# Fitting a nanobody to a Curtobacterium hydrolase domain

The target is an alpha/beta hydrolase fold-3 domain-containing protein from Curtobacterium, possibly just one domain of it: MGVRAVLEAVRHRDAGALFLGGASAGACLAAAVTRTLPAESRPDGLFFAYGFFHAHTPRDAAVTRSLRGHRRLTHPPALLDRANRNLVGRGALPETAFPGGQDLTTFPPVLMVDAEHDTMRSSGDRFGVELRTAAVDIERHVLPGARRAFLNRPGTPDSDTTLDLVTAWALTFRV

The starting binder is a nanobody of 113 residues: QVQLQESGGGLVQAGGSLRLSCAASGNSFSTNTMGWYRQAPGKEREFVAAISGRGKAGYADSVKGRFTISRDNAKNTVYLQMNSLKPEDTAVYYCASISQRYWGQGTQVTVSS

The predicted pose of the binder on its target:
């Protein structure tokens, strides 16, 4: 299973806009970095694709039920939690560096595009609620039928839909 | 499960205006990002405009300032007001529910000089 970070800075000449984003672990990193940035360095918008944001993956029976098919057998939440703990334990990120459950009130507008059939979608679901609670401007889409890492498969319907959504969203920042 | 029906196309002289409508049926309209795309004969489909469920709109450079996208969630309808039309705006215009990948059948817009 590949993890692919999508980091994109888009500056439009007339309005000037800087975006930061990522997929999977890159989304976690983009969110974590944004929490540490001073106001003058913050991007104008954030994009997260099938991200995870918490050191411990929240459990959600509805999400687990939506994974029935073949993916319920290969990516149990407990195994994903172990992978996250291993990352923290090797000193890559302390647990407090995960953005979930932290102060998000400084976040700029956020676009989230998640996969319906993703064992980590409960982290995205919870982070979406946390962003709304912090009064962050959030637009979120859960793609029907999609599996995580769809941006690693260019030219597929899920990848194309995501690019269309990102493009449309980014254009709302232009004058 | 979502059905989209465009209307409002037709023939108009350069400099004129048209208003396209897209009636949507099905659930979750108010949360969907809706868009307009167009395709001229022999060309690839191109993005025209999109509007989020929250009402934020974005436009392709070629139409910005001339076209306005809007939505009426009570009527499950998306609109495209097209002003200052040019012959290069001639195309079949398609309404789309971007996140669900549903498309309308298209409506022809022809701009004569």
């Amino acid at each position: 299973m590949g993890v692919r970070a999508v980091l994109e800075a888009v500056r439009h000449r007339d309005a000037g806009a800087l975006f930061l984003g990522g997929a999977s672990a890159g989304a976690c990193l983009a969110a974590a970095v944004t929490r540490t940035l001073p106001a003058e360095s913050r991007p104008d918008g954030l994009f997260f694709a099938y991200g995870f944001f918490h050191a411990h993956t929240p459990r959600d029976a509805a999400v687990t039920r939506s994974l029935r098919g073949h993916r319920r057998l290969t990516h149990p939440p407990a195994l994903l939690d172990r992978a996250n703990r291993n990352l923290v334990g090797r000193g890559a990120l302390p647990e407090t560096a995960f953005p979930g459950g932290q102060d998000l009130t400084t976040f700029p507008p956020v676009l989230m595009v998640d996969a319906e059939h993703d064992t980590m979608r409960s982290s995205g679901d919870r982070f979406g609620v946390e962003l709304r609670t912090a009064a962050v401007d959030i637009e979120r889409h859960v793609l029907p039928g999609a599996r995580r890492a769809f941006l690693n498969r260019p030219g597929t319907p899920d990848s194309d839909t995501t690019l269309d959504l990102v493009t449309a969203w980014a254009l709302t920042f232009r004058v | 499960q979502v059905q989209l029906q465009e209307s409002g196309g037709g023939l108009v002289q350069a400099g004129g205006s048209l208003r396209l409508s897209c009636a949507a049926s099905g659930n979750s309209f108010s949360t969907n990002t809706m868009g307009w795309y167009r395709q001229a004969p022999g060309k690839e489909r191109e993005f025209v405009a999109a509007i989020s469920g929250r009402g934020k709109a974005g436009y392709a450079d070629s139409v910005k300032g001339r076209f306005t996208i809007s939505r009426d969630n009570a009527k499950n309808t998306v609109y495209l007001q097209m002003n200052s039309l040019k012959p290069e705006d001639t195309a079949v215009y398609y309404c789309a529910s971007i996140s669900q990948r549903y498309w309308g059948q298209g409506t022809q817009v022809t701009v004569s000089s």

The site combines a target strand carrying Glu139 and His141, a helix running through Asp164, Leu165, Ala168 and Thr172, and loop residues including Asp137 and Arg174. The nanobody's CDR1 faces the strand, CDR2 reaches toward Asp137, and CDR3 lies against the helix. From the framework, Phe47 rests on the target's Ala168 and Leu171, while Asp61 and Lys64 meet its C-terminal tail.

All structures and binding effects here come from a prediction model, with nothing measured in a laboratory. Residues are numbered sequentially along each chain, without an antibody numbering scheme. Every mutation is in the nanobody, and each mutant is built on and compared with the current lead, the best design up to that point.

## CDR2 and its neighbours

In CDR1, Thr33 hydrogen-bonds to the target's Glu139 and His141, while Tyr59 in CDR2 only grazes the target's Leu171. Briefly, what does Thr33→Ile/Tyr59→His do to predicted binding? Very little, and the starting design remains the lead. Ile33 packs against the target's Leu165, Ala168 and Trp169, His59 finds no steady partner, and the binder's Arg54 loses a backbone hydrogen bond. New hydrophobic packing may make up for the lost polar contacts.

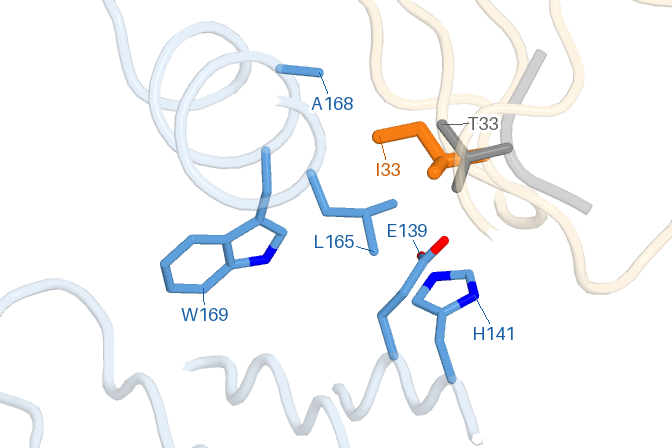
Thr33→Ile near the target's Glu139, His141 and Leu165, with the old side chain in gray, the new one in orange and target residues in blue. Throughout, dashed lines are the polar contacts of just the one model drawn; the text counts only contacts that most of the models share.

Lys56 in CDR2 forms a salt bridge with the target's Asp137 and leans on Thr172; nearby Gly58 brushes the target's Leu171 and Thr172. Does Lys56→Ile/Gly58→Ala leave affinity intact? No, predicted affinity drops, and the model cannot place the binder with confidence. Isoleucine cannot form the salt bridge, and alanine adds a methyl group close to the helix, so either could be responsible.

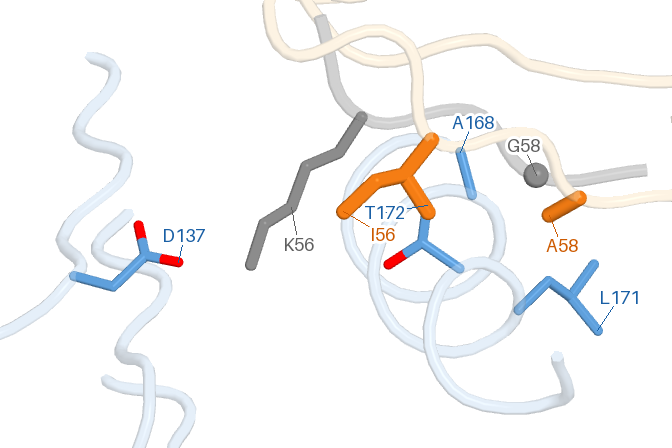
Lys56→Ile/Gly58→Ala beside the target's Asp137, Leu171 and Thr172.

Does Gly58→Pro, alone at that same light contact with the helix, strengthen or weaken the complex? It weakens the predicted complex severely, leaving no reliable binding geometry. Proline restricts the backbone and removes its amide hydrogen. Together with the alanine mutant, this suggests that position 58 needs glycine's small size or backbone freedom.

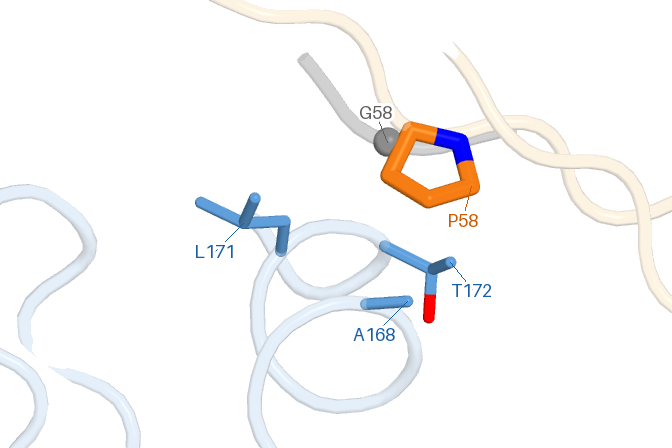
Gly58→Pro next to the target's Ala168, Leu171 and Thr172.

Ser52 in CDR2 just reaches the target's Glu139, and Ser99 in CDR3 sits loosely among target residues including His141, Leu143 and Leu165. How does Ser52→Lys/Ser99→Leu affect binding? It is predicted to impair it badly, and no convincing complex emerges. Both side chains grow considerably, so crowding is plausible, though the pair doesn't reveal where.

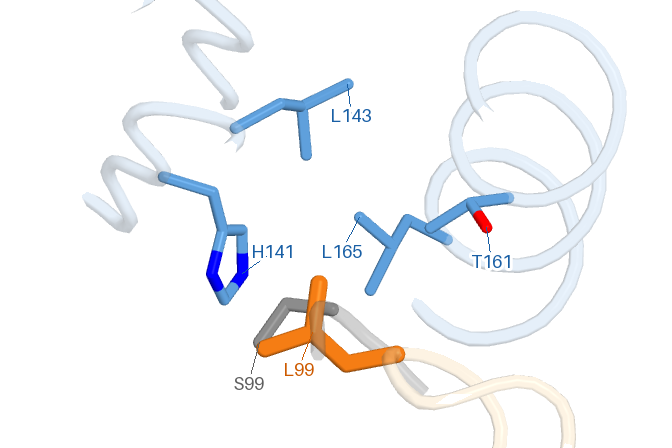
Ser99→Leu among the target's His141, Leu143, Thr161 and Leu165.

Arg54 in CDR2 packs against the target's Asp137, forms a salt bridge with it and hydrogen-bonds to the backbone of Ile138. Tyr59 is still at the fringe, by the target's Leu171. Is affinity preserved with Arg54→Asn/Tyr59→Met? It actually rises in the prediction, and this mutant becomes the current lead. Asn54 only grazes Asp137, and Met59 touches Leu171 as lightly as tyrosine did. The contacts don't explain the gain, but the Arg54 salt bridge appears dispensable.

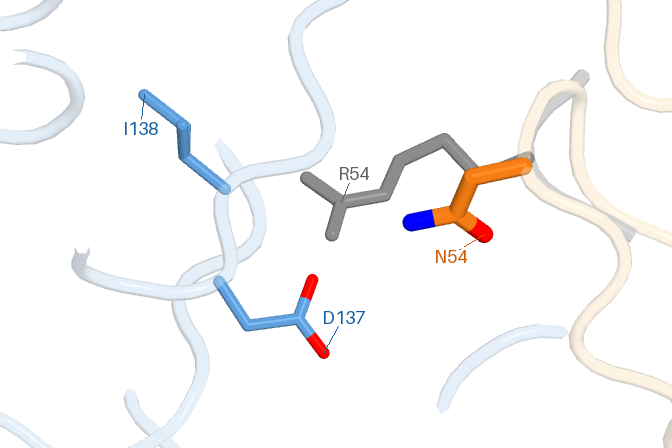
Arg54→Asn beside the target's Asp137 and Ile138.

## The helix face and the adjoining strand

In CDR3 of the new lead, Ile98 packs on the target's Leu165, while Arg101 lies against Pro157 and Thr161 and forms a salt bridge with Asp158. Does Ile98→Leu/Arg101→Gly tighten or loosen the complex? The model expects a much looser one and settles on no dependable arrangement. Glycine gives up all of arginine's side-chain contacts, a likely cost, although leucine's different branching could matter too.

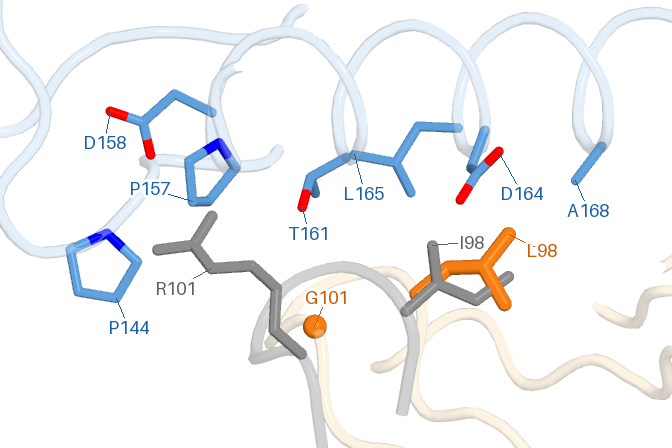
Ile98→Leu/Arg101→Gly facing the target's Pro157, Asp158, Thr161 and Leu165.

Thr33 now rests on the target's Leu165 as well as bonding to Glu139 and His141, and Ser52 remains at the edge of Glu139. What about Thr33→Ala/Ser52→Ala and binding? Predicted binding suffers, and the lead stays. Both alanines make only glancing contact. Unlike isoleucine, alanine at 33 offers no packing in exchange for the hydrogen bonds, which may explain the loss, though Ser52's hydroxyl is gone as well.

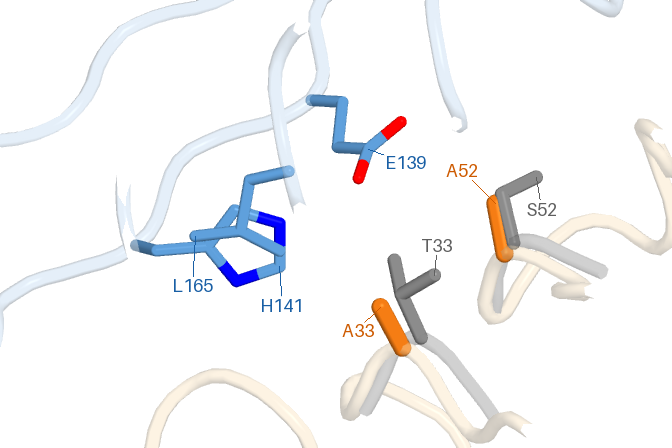
Thr33→Ala/Ser52→Ala opposite the target's Glu139, His141 and Leu165.

Ala50 in CDR2 lightly touches the target's Ala168, and Ile98 sits on Leu165. Does affinity survive Ala50→Gly/Ile98→Arg? No, computed affinity falls sharply, and the nanobody docks differently. Arg98 now forms a salt bridge with the target's Asp137, hydrogen-bonds to Thr172 and packs on Pro109 and Phe173, while Gly50 ends up by Arg174 and Val175. A long, charged side chain probably suits the Leu165 surface poorly, and attractive contacts elsewhere don't rescue the design.

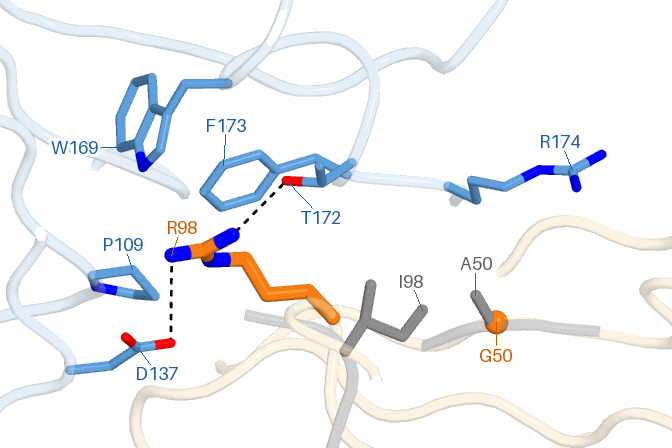
Ile98→Arg/Ala50→Gly near the target's Asp137, Thr172 and Arg174, with the old binder laid onto the new pose.

In the current lead, Ser99 packs against the target's His141 and Leu165. Does Ser99→Val make the complex stronger or weaker? Stronger, according to the model, and Val99 is carried forward. It keeps the same partners, even as Thr33 loses its hydrogen bonds and Arg101 stops packing on the target's Thr161. A compact, branched side chain may fill the space between strand and helix better than serine.

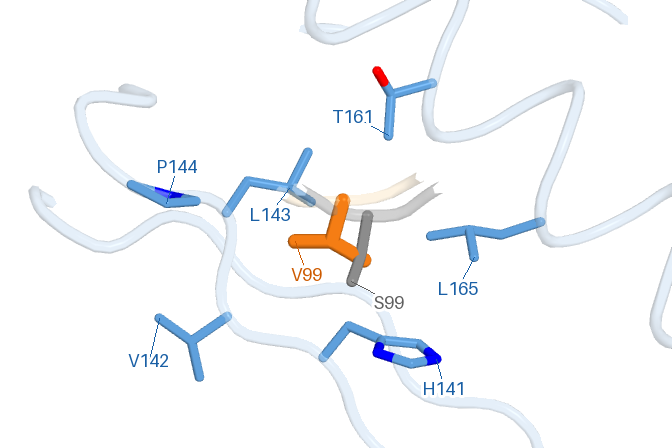
Ser99→Val between the target's His141 and Leu165.

Thr33 is now left packing on the target's Leu165, which Val99 touches along with His141. What does Thr33→Ser/Val99→Tyr mean for binding? A large predicted loss, with no trustworthy placement of the nanobody. Tyrosine may be too big for the space valine occupies, while serine removes a methyl group near Leu165.

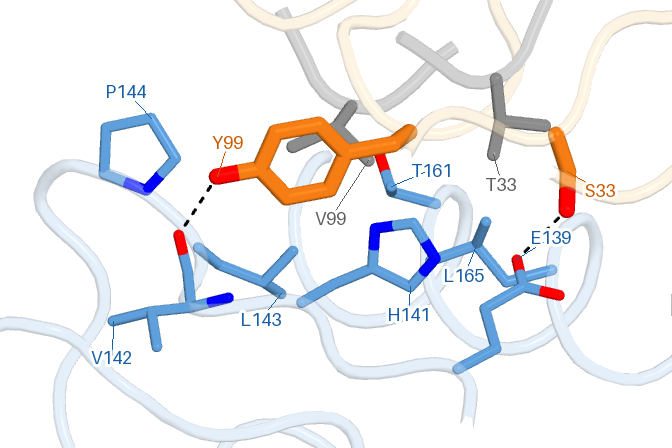
Val99→Tyr/Thr33→Ser around the target's Glu139, His141 and Leu165.

Ile98 still covers the target's Leu165, and Arg101 contacts Pro157, pairs with Asp158 and hydrogen-bonds to Thr161. Does Ile98→His/Arg101→Asn keep affinity where it is? No, modelled affinity drops steeply, and the docking becomes uncertain. Histidine brings a polar ring to a hydrophobic contact, and asparagine lacks arginine's reach and charge. Either could undo CDR3's hold.

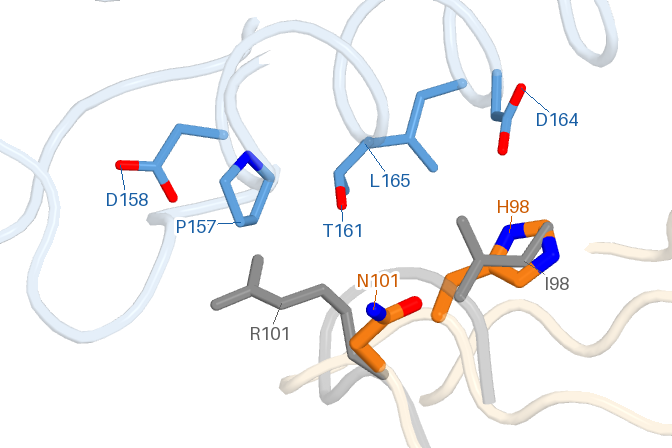
Ile98→His/Arg101→Asn by the target's Asp158, Thr161 and Leu165, with the mutant laid onto the earlier design's pose.

Ile98 and Val99 share the target's Leu165, with Val99 also against His141. Does the conservative pair Ile98→Val/Val99→Thr strengthen or weaken the complex? It weakens it greatly in the prediction. Val98 packs on Asp164 and Leu165, and Thr99 hydrogen-bonds to His141 but no longer packs on Leu165. Thr33 regains its bond to Glu139, while the binder's Tyr37 comes off the target's Asp164 and Arg101 loses its salt bridge. Thinner coverage of Leu165 may contribute, but the contacts hardly account for so large a drop.

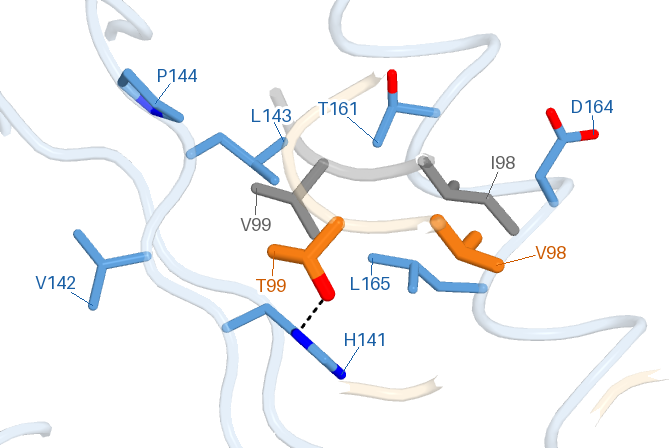
Val99→Thr/Ile98→Val against the target's His141, Asp164 and Leu165.

## Around Asp137, Thr172 and the strand

Lys56 holds its salt bridge with the target's Asp137 and its packing on Thr172. Briefly, Lys56→Arg and binding? The model says binding is impaired, so lysine stays for now. Arg56 keeps both contacts and adds a hydrogen bond to Thr172, and Thr33 recovers its bonds to the strand, though Tyr37 loses its packing on the target's Asp164. These contacts offer no clear reason for the decline.

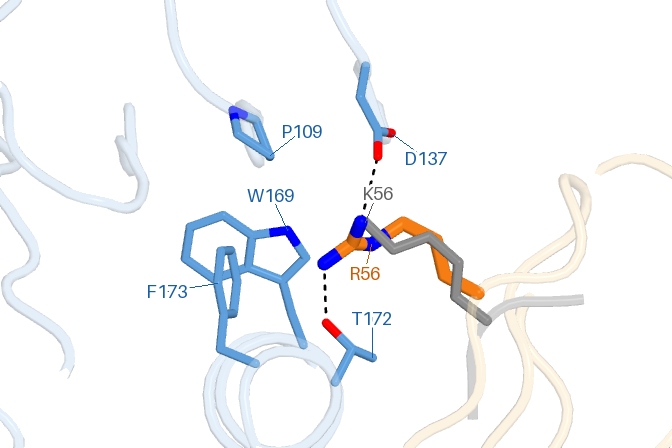
Lys56→Arg near the target's Asp137 and Thr172.

Next to Lys56 and its salt bridge, Ala57 skims the target's Thr172. Does Lys56→Tyr/Ala57→Thr leave affinity untouched? No, expected affinity is far lower, and the model finds no secure way to dock the binder. As with isoleucine, position 56 loses the charge that complements Asp137. The larger residue at 57 may also crowd the helix.

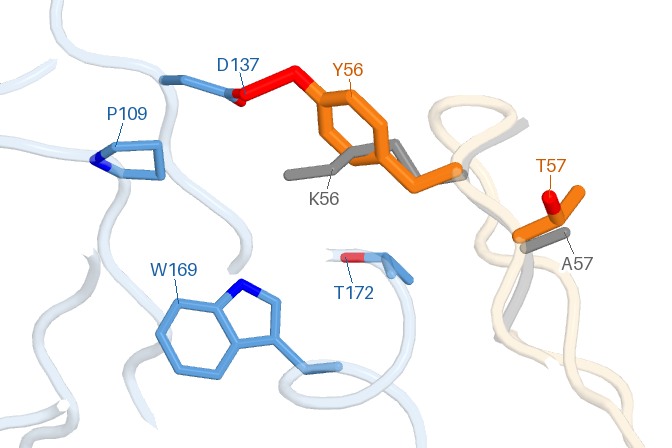
Lys56→Tyr/Ala57→Thr beside the target's Asp137 and Thr172.

Thr33 rests on the target's Leu165, and Met59 scarcely reaches Leu171. Does Thr33→Asp/Met59→Thr reinforce or undermine the complex? Neither, as predicted, and the lead is unchanged. Asp33 keeps the Leu165 contact and hydrogen-bonds to His141, but sits near the like-charged Glu139; Thr59 stays peripheral. The binder's Phe47 and Ala50 gain packing on the helix, while Tyr37's packing and Arg101's salt bridge are lost. The gains and losses may simply cancel.

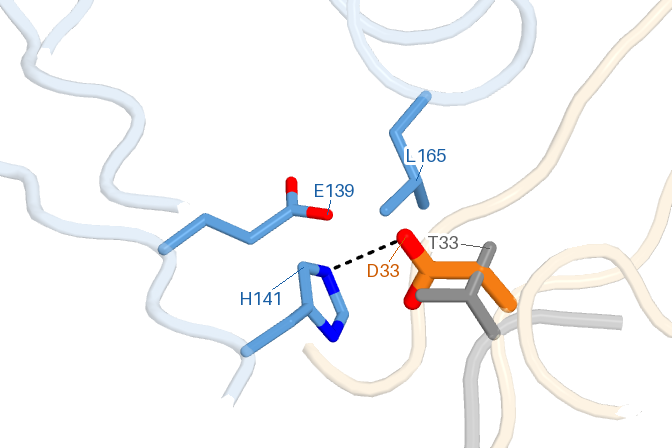
Thr33→Asp facing the target's Glu139, His141 and Leu165.

Lys56 meets the target's Asp137 and Thr172, and Val99 lies against His141 and Leu165. What does Lys56→Arg/Val99→Asn do for binding? It improves predicted binding, and both mutations enter the lead. Arg56 keeps the salt bridge, hydrogen-bonds to Thr172 and extends its packing to the target's Pro109 and Phe173. Asn99 retains valine's partners, Asn54 bonds to Asp137, and Thr33 bonds to the strand again, although Tyr37 leaves Asp164 and Arg101 lets go of Asp158.

Since Lys56→Arg alone fares worse, Asn99 makes the difference in this background, perhaps by letting the nanobody settle so that arginine packs more fully. Whether it would help alongside lysine is untested.

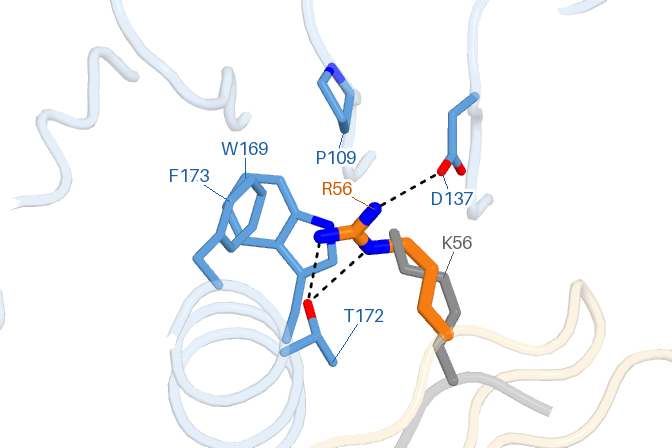
Lys56→Arg among the target's Pro109, Asp137, Thr172 and Phe173.

Arg56 now spans the target's Pro109, Asp137, Thr172 and Phe173, and Ile98 packs on Asp164 and Leu165. Does affinity hold up under Arg56→Asn/Ile98→Trp? No, it is predicted to fall a long way, with no well-defined complex. Asparagine is short and uncharged, and tryptophan may be too bulky against the helix; their effects can't be separated.

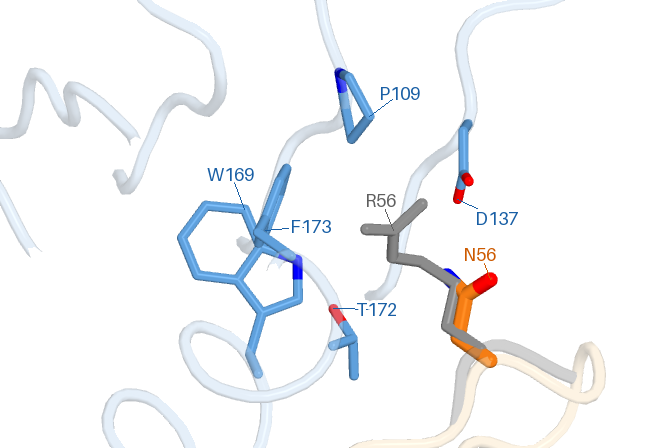
Arg56→Asn near the target's Pro109, Asp137 and Thr172, with the mutant laid onto the earlier design's pose.

## The whole interface

The best design overall carries Arg54→Asn/Lys56→Arg/Tyr59→Met/Ser99→Asn. It is predicted to bind far better than the starting nanobody, with a confidently modelled interface.

Its sequence is: QVQLQESGGGLVQAGGSLRLSCAASGNSFSTNTMGWYRQAPGKEREFVAAISGNGRAGMADSVKGRFTISRDNAKNTVYLQMNSLKPEDTAVYYCASINQRYWGQGTQVTVSS

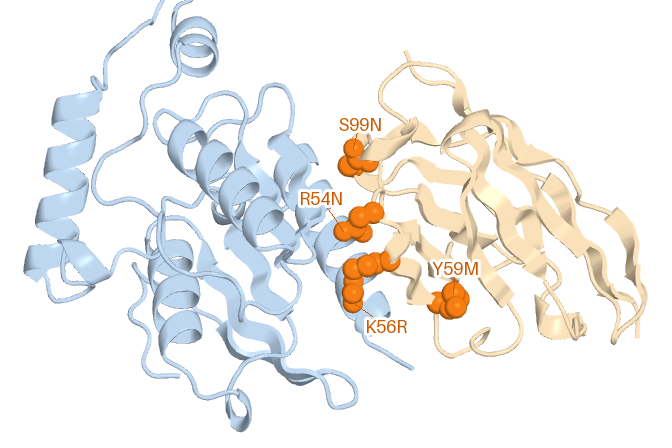
The whole final complex, with the target in pale blue, the binder in pale orange and side chains that differ from the start as orange spheres.

The predictions favor a long, positive side chain at binder position 56, facing the target's Asp137 and Thr172, with arginine preferred only in company with Asn99. Neutral asparagine serves at 54, bonding to Asp137 and the Ile138 backbone. On the helix, they favor Ile98 over Leu165 and Arg101 reaching Thr161 and a nearby aspartate, Asp164 in the final design. Every replacement at 98 or 101 fares much worse, though always within a double mutant.

Position 99 suits a compact residue that touches both His141 and Leu165, such as valine or asparagine. Position 33 seems to need either hydrogen bonds to the strand or packing on the helix, and threonine can supply both. Position 59 appears tolerant. The framework contacts of Phe47 with Ala168 and Leu171, Asp61 with Arg174, and Lys64 with Val175 persist, but are never tested by mutation.

The predictions argue against proline at 58 and, less directly, against other replacements for that glycine, an uncharged residue at 56, bulk at 99, and charge or aromatic rings at 98. They also caution against adding hydrogen bonds for their own sake, since a mutant can gain them and still be predicted to bind less well.